Q: What is the target?

A: A cupin domain protein from Callevirus. Its site is a patch of strands and flanking loops, mixing hydrophobic and charged side chains.

Q: The target sequence is MNTLIAKLKQKEDSLITYDVASTHTTGKRIELVSGLFTERLPSMDDTLFFRGELKAGKIVESHHHDCIEELVVYSGVLRELVTGLELKNFGRLIIPIGQCHILYAEKDCVFYAHLHKPQTK

The starting nanobody is QVQLVESGGGLVQAGGSLRLSCAASRSLSSGFIMGWYRQAPGKQRELVADISRAGSANYADSVKGRFTIARDNAKNTAYLQMNSLKPEDTAVYYCNADGIFSFEPNLWGQGTQVTVSS

The two are predicted to dock like this:
Amino acid sequence: MNTLIAKLKQKEDSLITYDVASTHTTGKRIELVSGLFTERLPSMDDTLFFRGELKAGKIVESHHHDCIEELVVYSGVLRELVTGLELKNFGRLIIPIGQCHILYAEKDCVFYAHLHKPQTK
Amino acid sequence: QVQLVESGGGLVQAGGSLRLSCAASRSLSSGFIMGWYRQAPGKQRELVADISRAGSANYADSVKGRFTIARDNAKNTAYLQMNSLKPEDTAVYYCNADGIFSFEPNLWGQGTQVTVSS
């Protein structure tokens, strides 16, 4: 039993090579606007991927994007004020190209956002 | 089209000071980082300093403690205060606006010459 376990652990230690992109960052956490902290995460060439933190009671004054935004709330409570939608517990929002949106944190919120490059043609 | 216009360059003796200004022709969205790059003859363009709309600043190691970047969001203007200037600071200084959460290309100014004489 102990000999087999030692063999499995040795194989596991020597063969496990992977990178967990969600926990490995290439960017610096910055306060982009008051109460909004953002950090770029590793992503594919045609996307931008970010971890965001929005402090309770803060608003991200918004605009439209020339790209599709996909946002998932990891923790806290986020409200999109144009639609009135509430997001929590992995709630997901997809924002089409050109759609204005305003984000409000009812509670300290951590979210993840993908921006998808528009396809040519 | 938004344009960036630099001013404040010139000739100064070592140990002197200059203040660079960069005005954007229109208001920039909150996702833009404003900053300064410089290029000396025969060298690659390098980041000097940048600053977010919230005032979070970064500096190249070669200028820390001597240069200070600031931003007046109401005037769409960034400022670079350059103190204790050295001959090594001689370069063309370019204003930059980077929409870091956008696929759009960066905005660049025309450049302003800073010359530090010994």

How should I read the outcomes?

A: Structures and outcomes alike are computed predictions, not laboratory measurements. Each design is compared with the parent sequence, the best so far. Mutated residues are the binder's, numbered sequentially, and the partners they touch are the target's.

Q: Take p.Ala54Arg and p.Ile100Gly. In CDR2, Ala54 lies against Glu31 and Val33, hydrogen-bonding backbone to backbone with Leu32. In CDR3, Ile100 grazes Ile30 and Leu48.

A: The pair is predicted to be severely damaging, leaving no reliable pose. Arginine may crowd the paired backbones, or glycine may loosen CDR3.

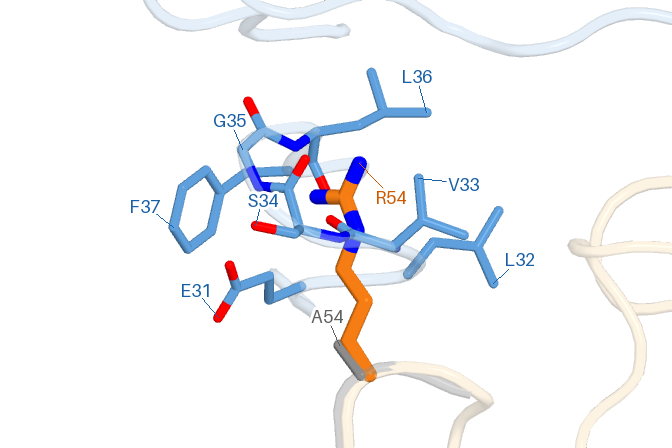
p.Ala54Arg overlaid on the parent's pose near target Glu31 to Phe37, with the old side chain gray, the new orange and the target blue. Each close-up shows one of several predicted models, with close polar atoms joined by dashes; a bond that most other predictions lack is treated as absent in the text.

Q: What about p.Phe32His in CDR1, with p.Glu104Thr and p.Pro105Glu in CDR3? None has a lasting target contact.

A: The calculation favors this design, which becomes the parent sequence. Binder Ile100 now meets Leu32, but the new residues make no consistent contacts, so the cause is unclear.

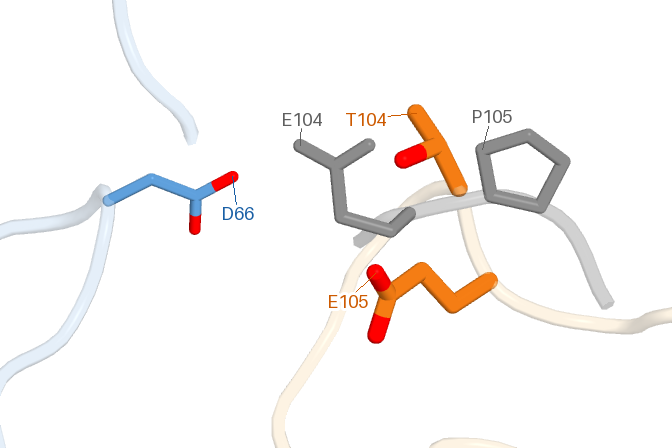
p.Glu104Thr and p.Pro105Glu with target Asp66.

Q: And p.Arg53Ile with p.Asn58Asp, in CDR2? Arg53 rests on Val33 and bonds to Leu32's backbone; Asn58 currently has no stable partner.

A: This is expected to be a stronger binder and is carried forward. Ile53 keeps both contacts, while Asp58 forms a salt bridge with Lys28. Charge pairing and a hydrophobic neighbor for Val33 could each contribute.

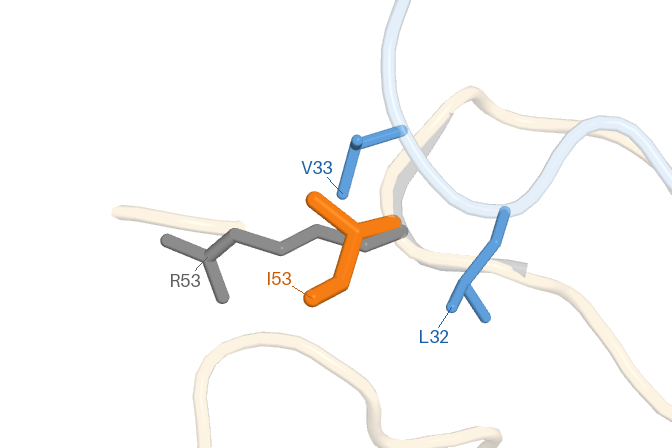
p.Arg53Ile with target Leu32 and Val33.

Q: What do p.Phe101Met and p.Ser102Met do? In CDR3, Phe101 sits against Leu32, Phe50 and Leu115, while Ser102 skims Leu48.

A: The modelled interface deteriorates sharply. Both methionines find partners, including Leu32, but the pose shifts: binder Ile33 leaves Ile30, and binder Phe103 leaves Asp46 and His116. Flexible chains may seat the loop less precisely.

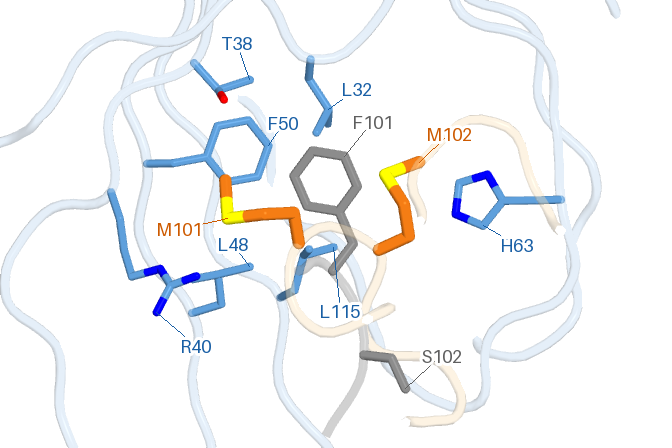
p.Phe101Met and p.Ser102Met with target Leu32, Phe50, His63 and Leu115.

Q: Consider p.Ser30Glu, p.Gly31Asn and p.Phe103Asp. In CDR1, Ser30 brushes Val33, Ser62 and His63, and Gly31 brushes Leu32. In CDR3, Phe103 nestles among Asp46, Thr47, Leu48, Cys67 and Leu115 to Lys117.

A: They are expected to hurt badly, and no dependable pose emerges. Aspartate probably suits this partly hydrophobic pocket poorly, though the CDR1 mutations could also matter.

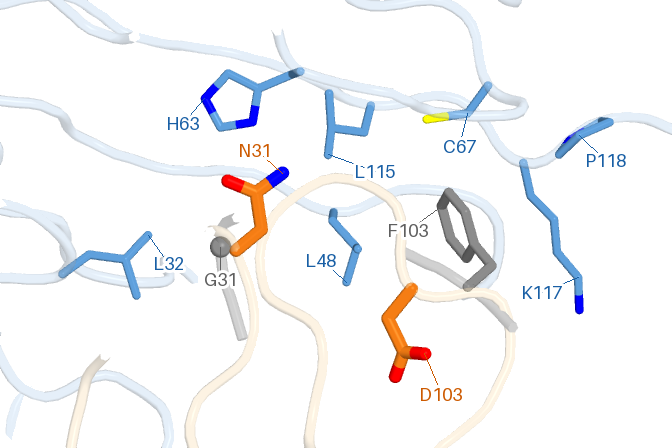
p.Phe103Asp and p.Gly31Asn overlaid on the parent's pose, with target Leu32, Leu48, Cys67 and Leu115.

Q: How about p.Ala54Leu, p.Ser56Gly and p.Phe103Ile? Ala54 pairs with Leu32, its CDR2 neighbor Ser56 grazes Glu31, and Phe103 occupies its pocket.

A: The calculation strongly disfavors them and settles on no pose. Leucine may be too bulky at 54, or isoleucine too small at 103.

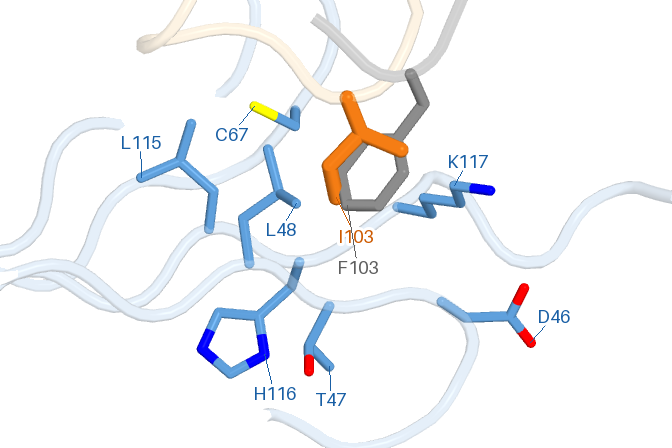
p.Phe103Ile with target Leu48, Cys67 and Leu115.

Q: And p.Ile33Phe with p.Phe103Leu? Ile33, in CDR1, touches Ile30; Phe103 has the same pocket partners.

A: A much weaker binder is expected, without a credible pose. The pocket may need a flat ring, or position 33 may lack room for one.

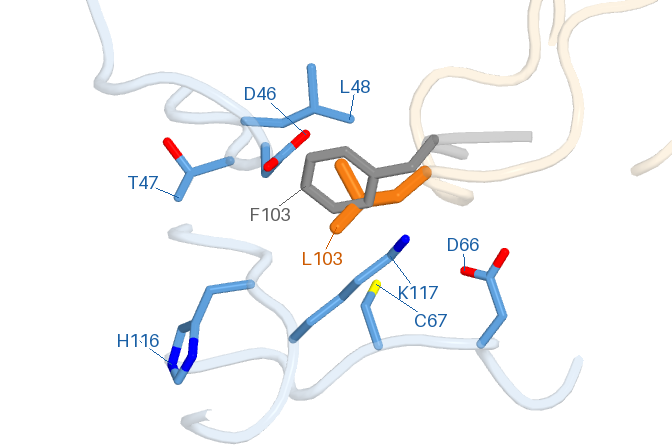
p.Phe103Leu with target Asp46, Leu48 and Cys67.

Q: What follows from p.Ser52Thr and p.Ser56Asp, in CDR2? Ser52 hydrogen-bonds to Glu31's backbone and touches Leu32; Ser56 only skims Glu31.

A: The modelled interface improves, giving a new parent sequence. Thr52 keeps the bond and reaches Ile30, which binder Ile33 releases. Asp56 also bonds to Glu31's backbone, and binder Ser102 and Thr104 bond to Asp66. The added hydrogen bonds plausibly steady both loops.

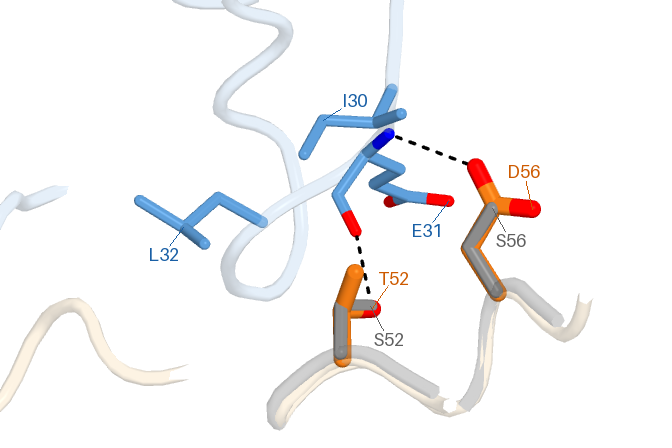
p.Ser52Thr and p.Ser56Asp with target Ile30, Glu31 and Leu32.

Q: Take p.Ile33Tyr and p.Phe101Arg. Ile33 now lightly touches Ile30 and Leu32, while Phe101 contacts Leu32, Phe50, His65 and Leu115.

A: These are predicted to be highly damaging, and the pose becomes uncertain. Arginine would put charge into a hydrophobic patch, and tyrosine may crowd position 33.

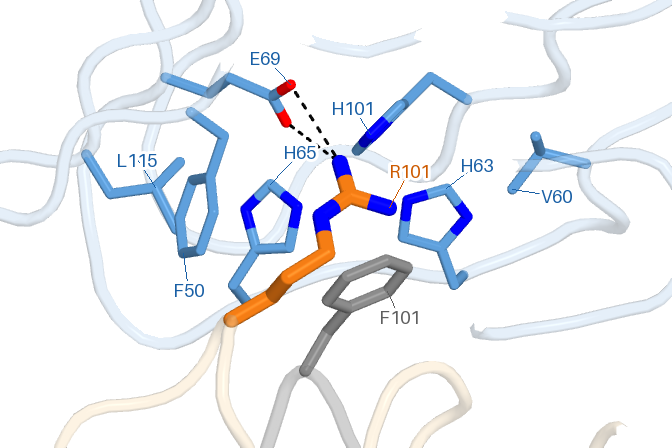
p.Phe101Arg with target Phe50, His65 and Leu115.

Q: What of p.Asp56Ser, p.Asp98Ala and p.Ile100Phe? Asp56 bonds to Glu31, Asp98 in CDR3 has no regular partner, and Ile100 touches Leu32.

A: They are predicted to be tolerated, with little net change, so the parent sequence stays. Phe100 spreads across Leu32, Thr38, Arg40 and Phe50, and binder Ile33 settles on Leu32, but Ser56 loses the hydrogen bond. Gain and loss may cancel.

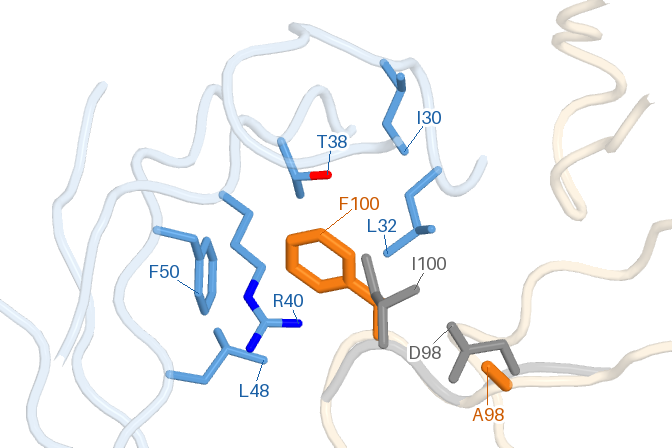
p.Ile100Phe and p.Asp98Ala with target Leu32, Thr38, Arg40 and Phe50.

Q: And p.Thr52Val with p.Ile53Val? Thr52 bonds to Glu31's backbone between Ile30 and Leu32; Ile53 bonds to Leu32 and covers Val33.

A: The calculation disfavors this heavily, finding no convincing pose. Valine has threonine's shape without its hydroxyl, suggesting that hydrogen bond matters, although shortening residue 53 may contribute.

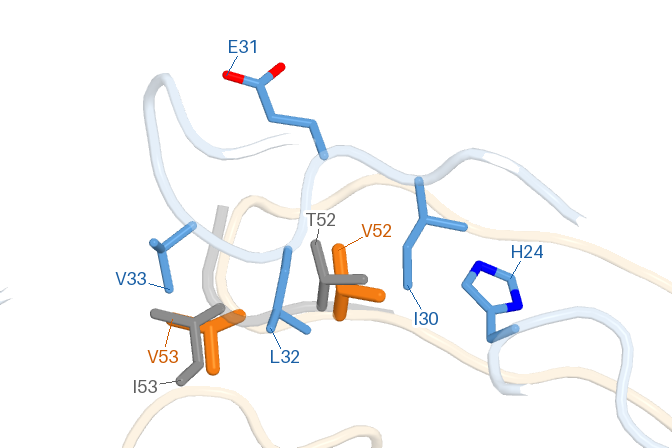
p.Thr52Val and p.Ile53Val with target Ile30 to Val33.

Q: How does p.Ser30Gln fare alongside p.Asp98Ala and p.Ile100Phe? Ser30 brushes Val33 and His63, Asp98 lacks a partner, and Ile100 meets Leu32.

A: The combination is predicted to be advantageous and becomes the parent sequence. Gln30 hydrogen-bonds to Glu61's backbone. Phe100 covers Leu32, Thr38 and Phe50, its backbone bonding to Arg40, and binder Ile33 contacts Leu32. Gaining Gln30, retaining Asp56, or both could explain the difference from the earlier Phe100 design.

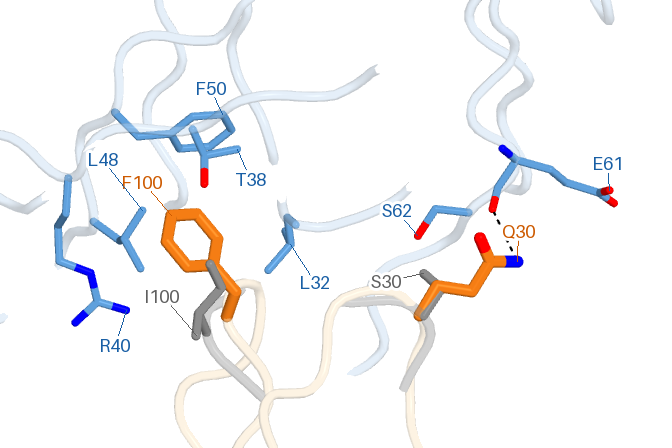
p.Ile100Phe and p.Ser30Gln with target Leu32, Arg40, Phe50 and Glu61.

Q: Consider p.Thr52Met and p.Asp56His. Both original residues hydrogen-bond to Glu31's backbone.

A: They are expected to hurt greatly, with no trustworthy pose. Larger side chains probably cannot reproduce those short-range bonds.

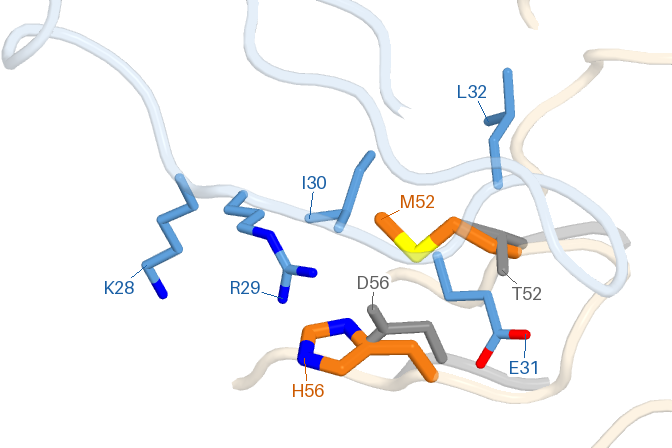
p.Thr52Met and p.Asp56His with target Lys28 to Leu32.

Q: What about p.Ala54Ile and p.Asp58Leu? Ala54 pairs with Leu32 between Glu31 and Val33; Asp58 forms the Lys28 salt bridge.

A: The modelled interface deteriorates markedly. Ile54 still touches Glu31 and Val33, but binder residues 53 and 54 lose their backbone bonds to Leu32. Leu58 meets Lys28 and Ile30 without pairing charges. Hydrophobic contact apparently cannot replace these polar links.

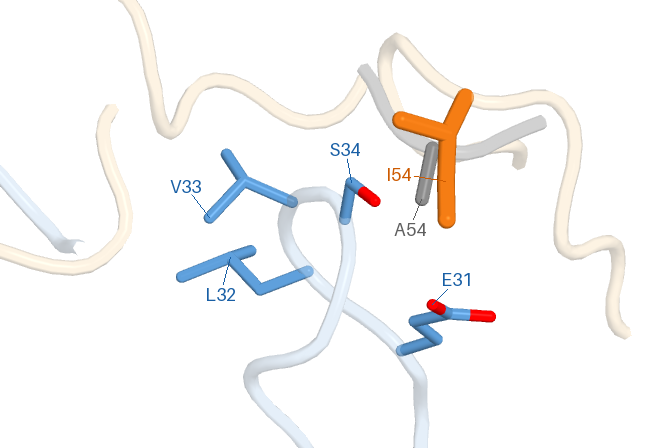
p.Ala54Ile with target Glu31 to Ser34.

Q: And p.Gly31Trp with p.Phe100Ile? Gly31 grazes Leu32 and Val33; Phe100 covers Leu32, Thr38 and Phe50 and bonds to Arg40.

A: This is expected to be a weaker binder. Trp31 reaches Leu32, Val33 and Val60, but Ile100 loses Thr38 and Arg40. Binder Ile33, Phe101 and Thr104 also give up contacts, suggesting the loops sit less snugly.

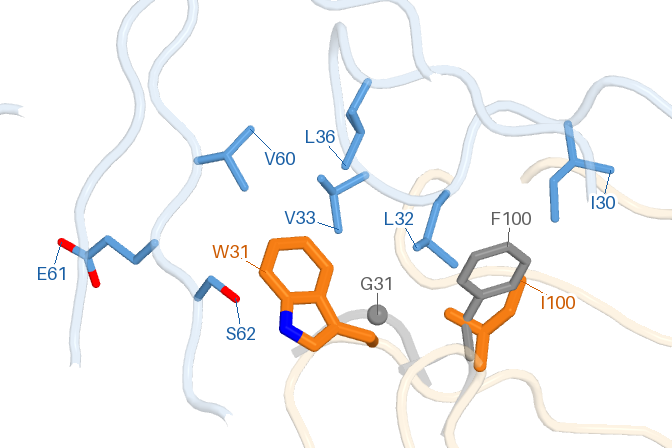
p.Phe100Ile and p.Gly31Trp with target Leu32, Val33 and Val60.

Q: What happens with p.Ile33Val, p.Phe100Ile and p.Phe103Lys? Ile33 touches Leu32, Phe100 spans the Phe50 patch, and Phe103 fills its pocket, its backbone bonding to Asp66.

A: Together they are predicted to be very damaging. Val33 hardly reaches Leu32, and Ile100 keeps only that partner. Lys103 touches Leu48 and bonds to Asp45's backbone, abandoning the rest of the pocket. Lost hydrophobic packing is the likely cause.

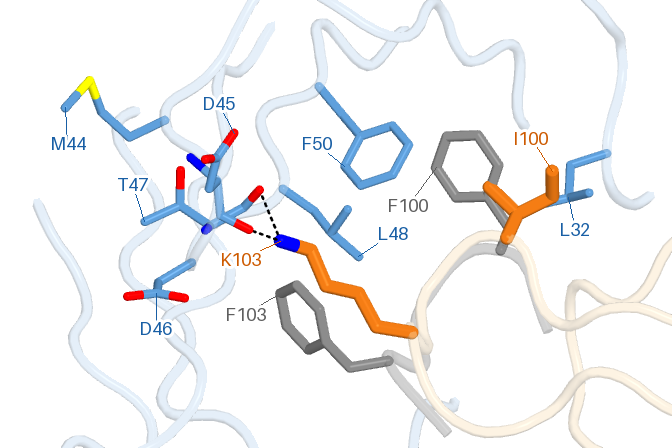
p.Phe103Lys and p.Phe100Ile with target Leu32, Asp45 and Leu48.

Q: Which design is best overall?

A: The one completed by p.Ser30Gln, p.Asp98Ala and p.Ile100Phe, predicted to be a much stronger binder than the start, with a confidently modelled interface: QVQLVESGGGLVQAGGSLRLSCAASRSLSQGHIMGWYRQAPGKQRELVADITIAGDADYADSVKGRFTIARDNAKNTAYLQMNSLKPEDTAVYYCNAAGFFSFTENLWGQGTQVTVSS

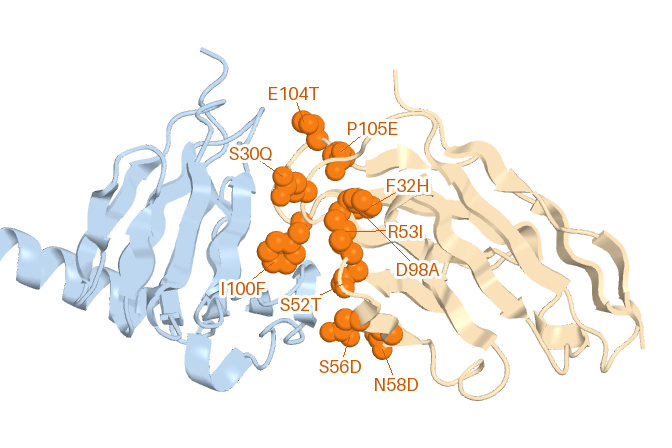
The final complex, target pale blue and binder pale orange, with side chains differing from the start as orange spheres.

Q: What does this target want from a binder?

A: The predictions favor CDR2 lying close along target Glu31 to Val33: a small hydroxyl side chain at 52, isoleucine at 53, alanine at 54 and aspartate at 56, with Asp58 facing target Lys28. In CDR3 they favor phenylalanines at 100 and 101 over target Leu32 and Phe50, and at 103 beside target Leu48, Cys67 and Leu115. Small polar residues at 102 and 104 bond to target Asp66, and CDR1's Gln30 reaches target Glu61.

They argue against bulk at binder 54, rings at 33, losing the hydroxyl at 52, and replacing Phe101 or Phe103. Since mutations always come in groups, each single-position preference remains an inference.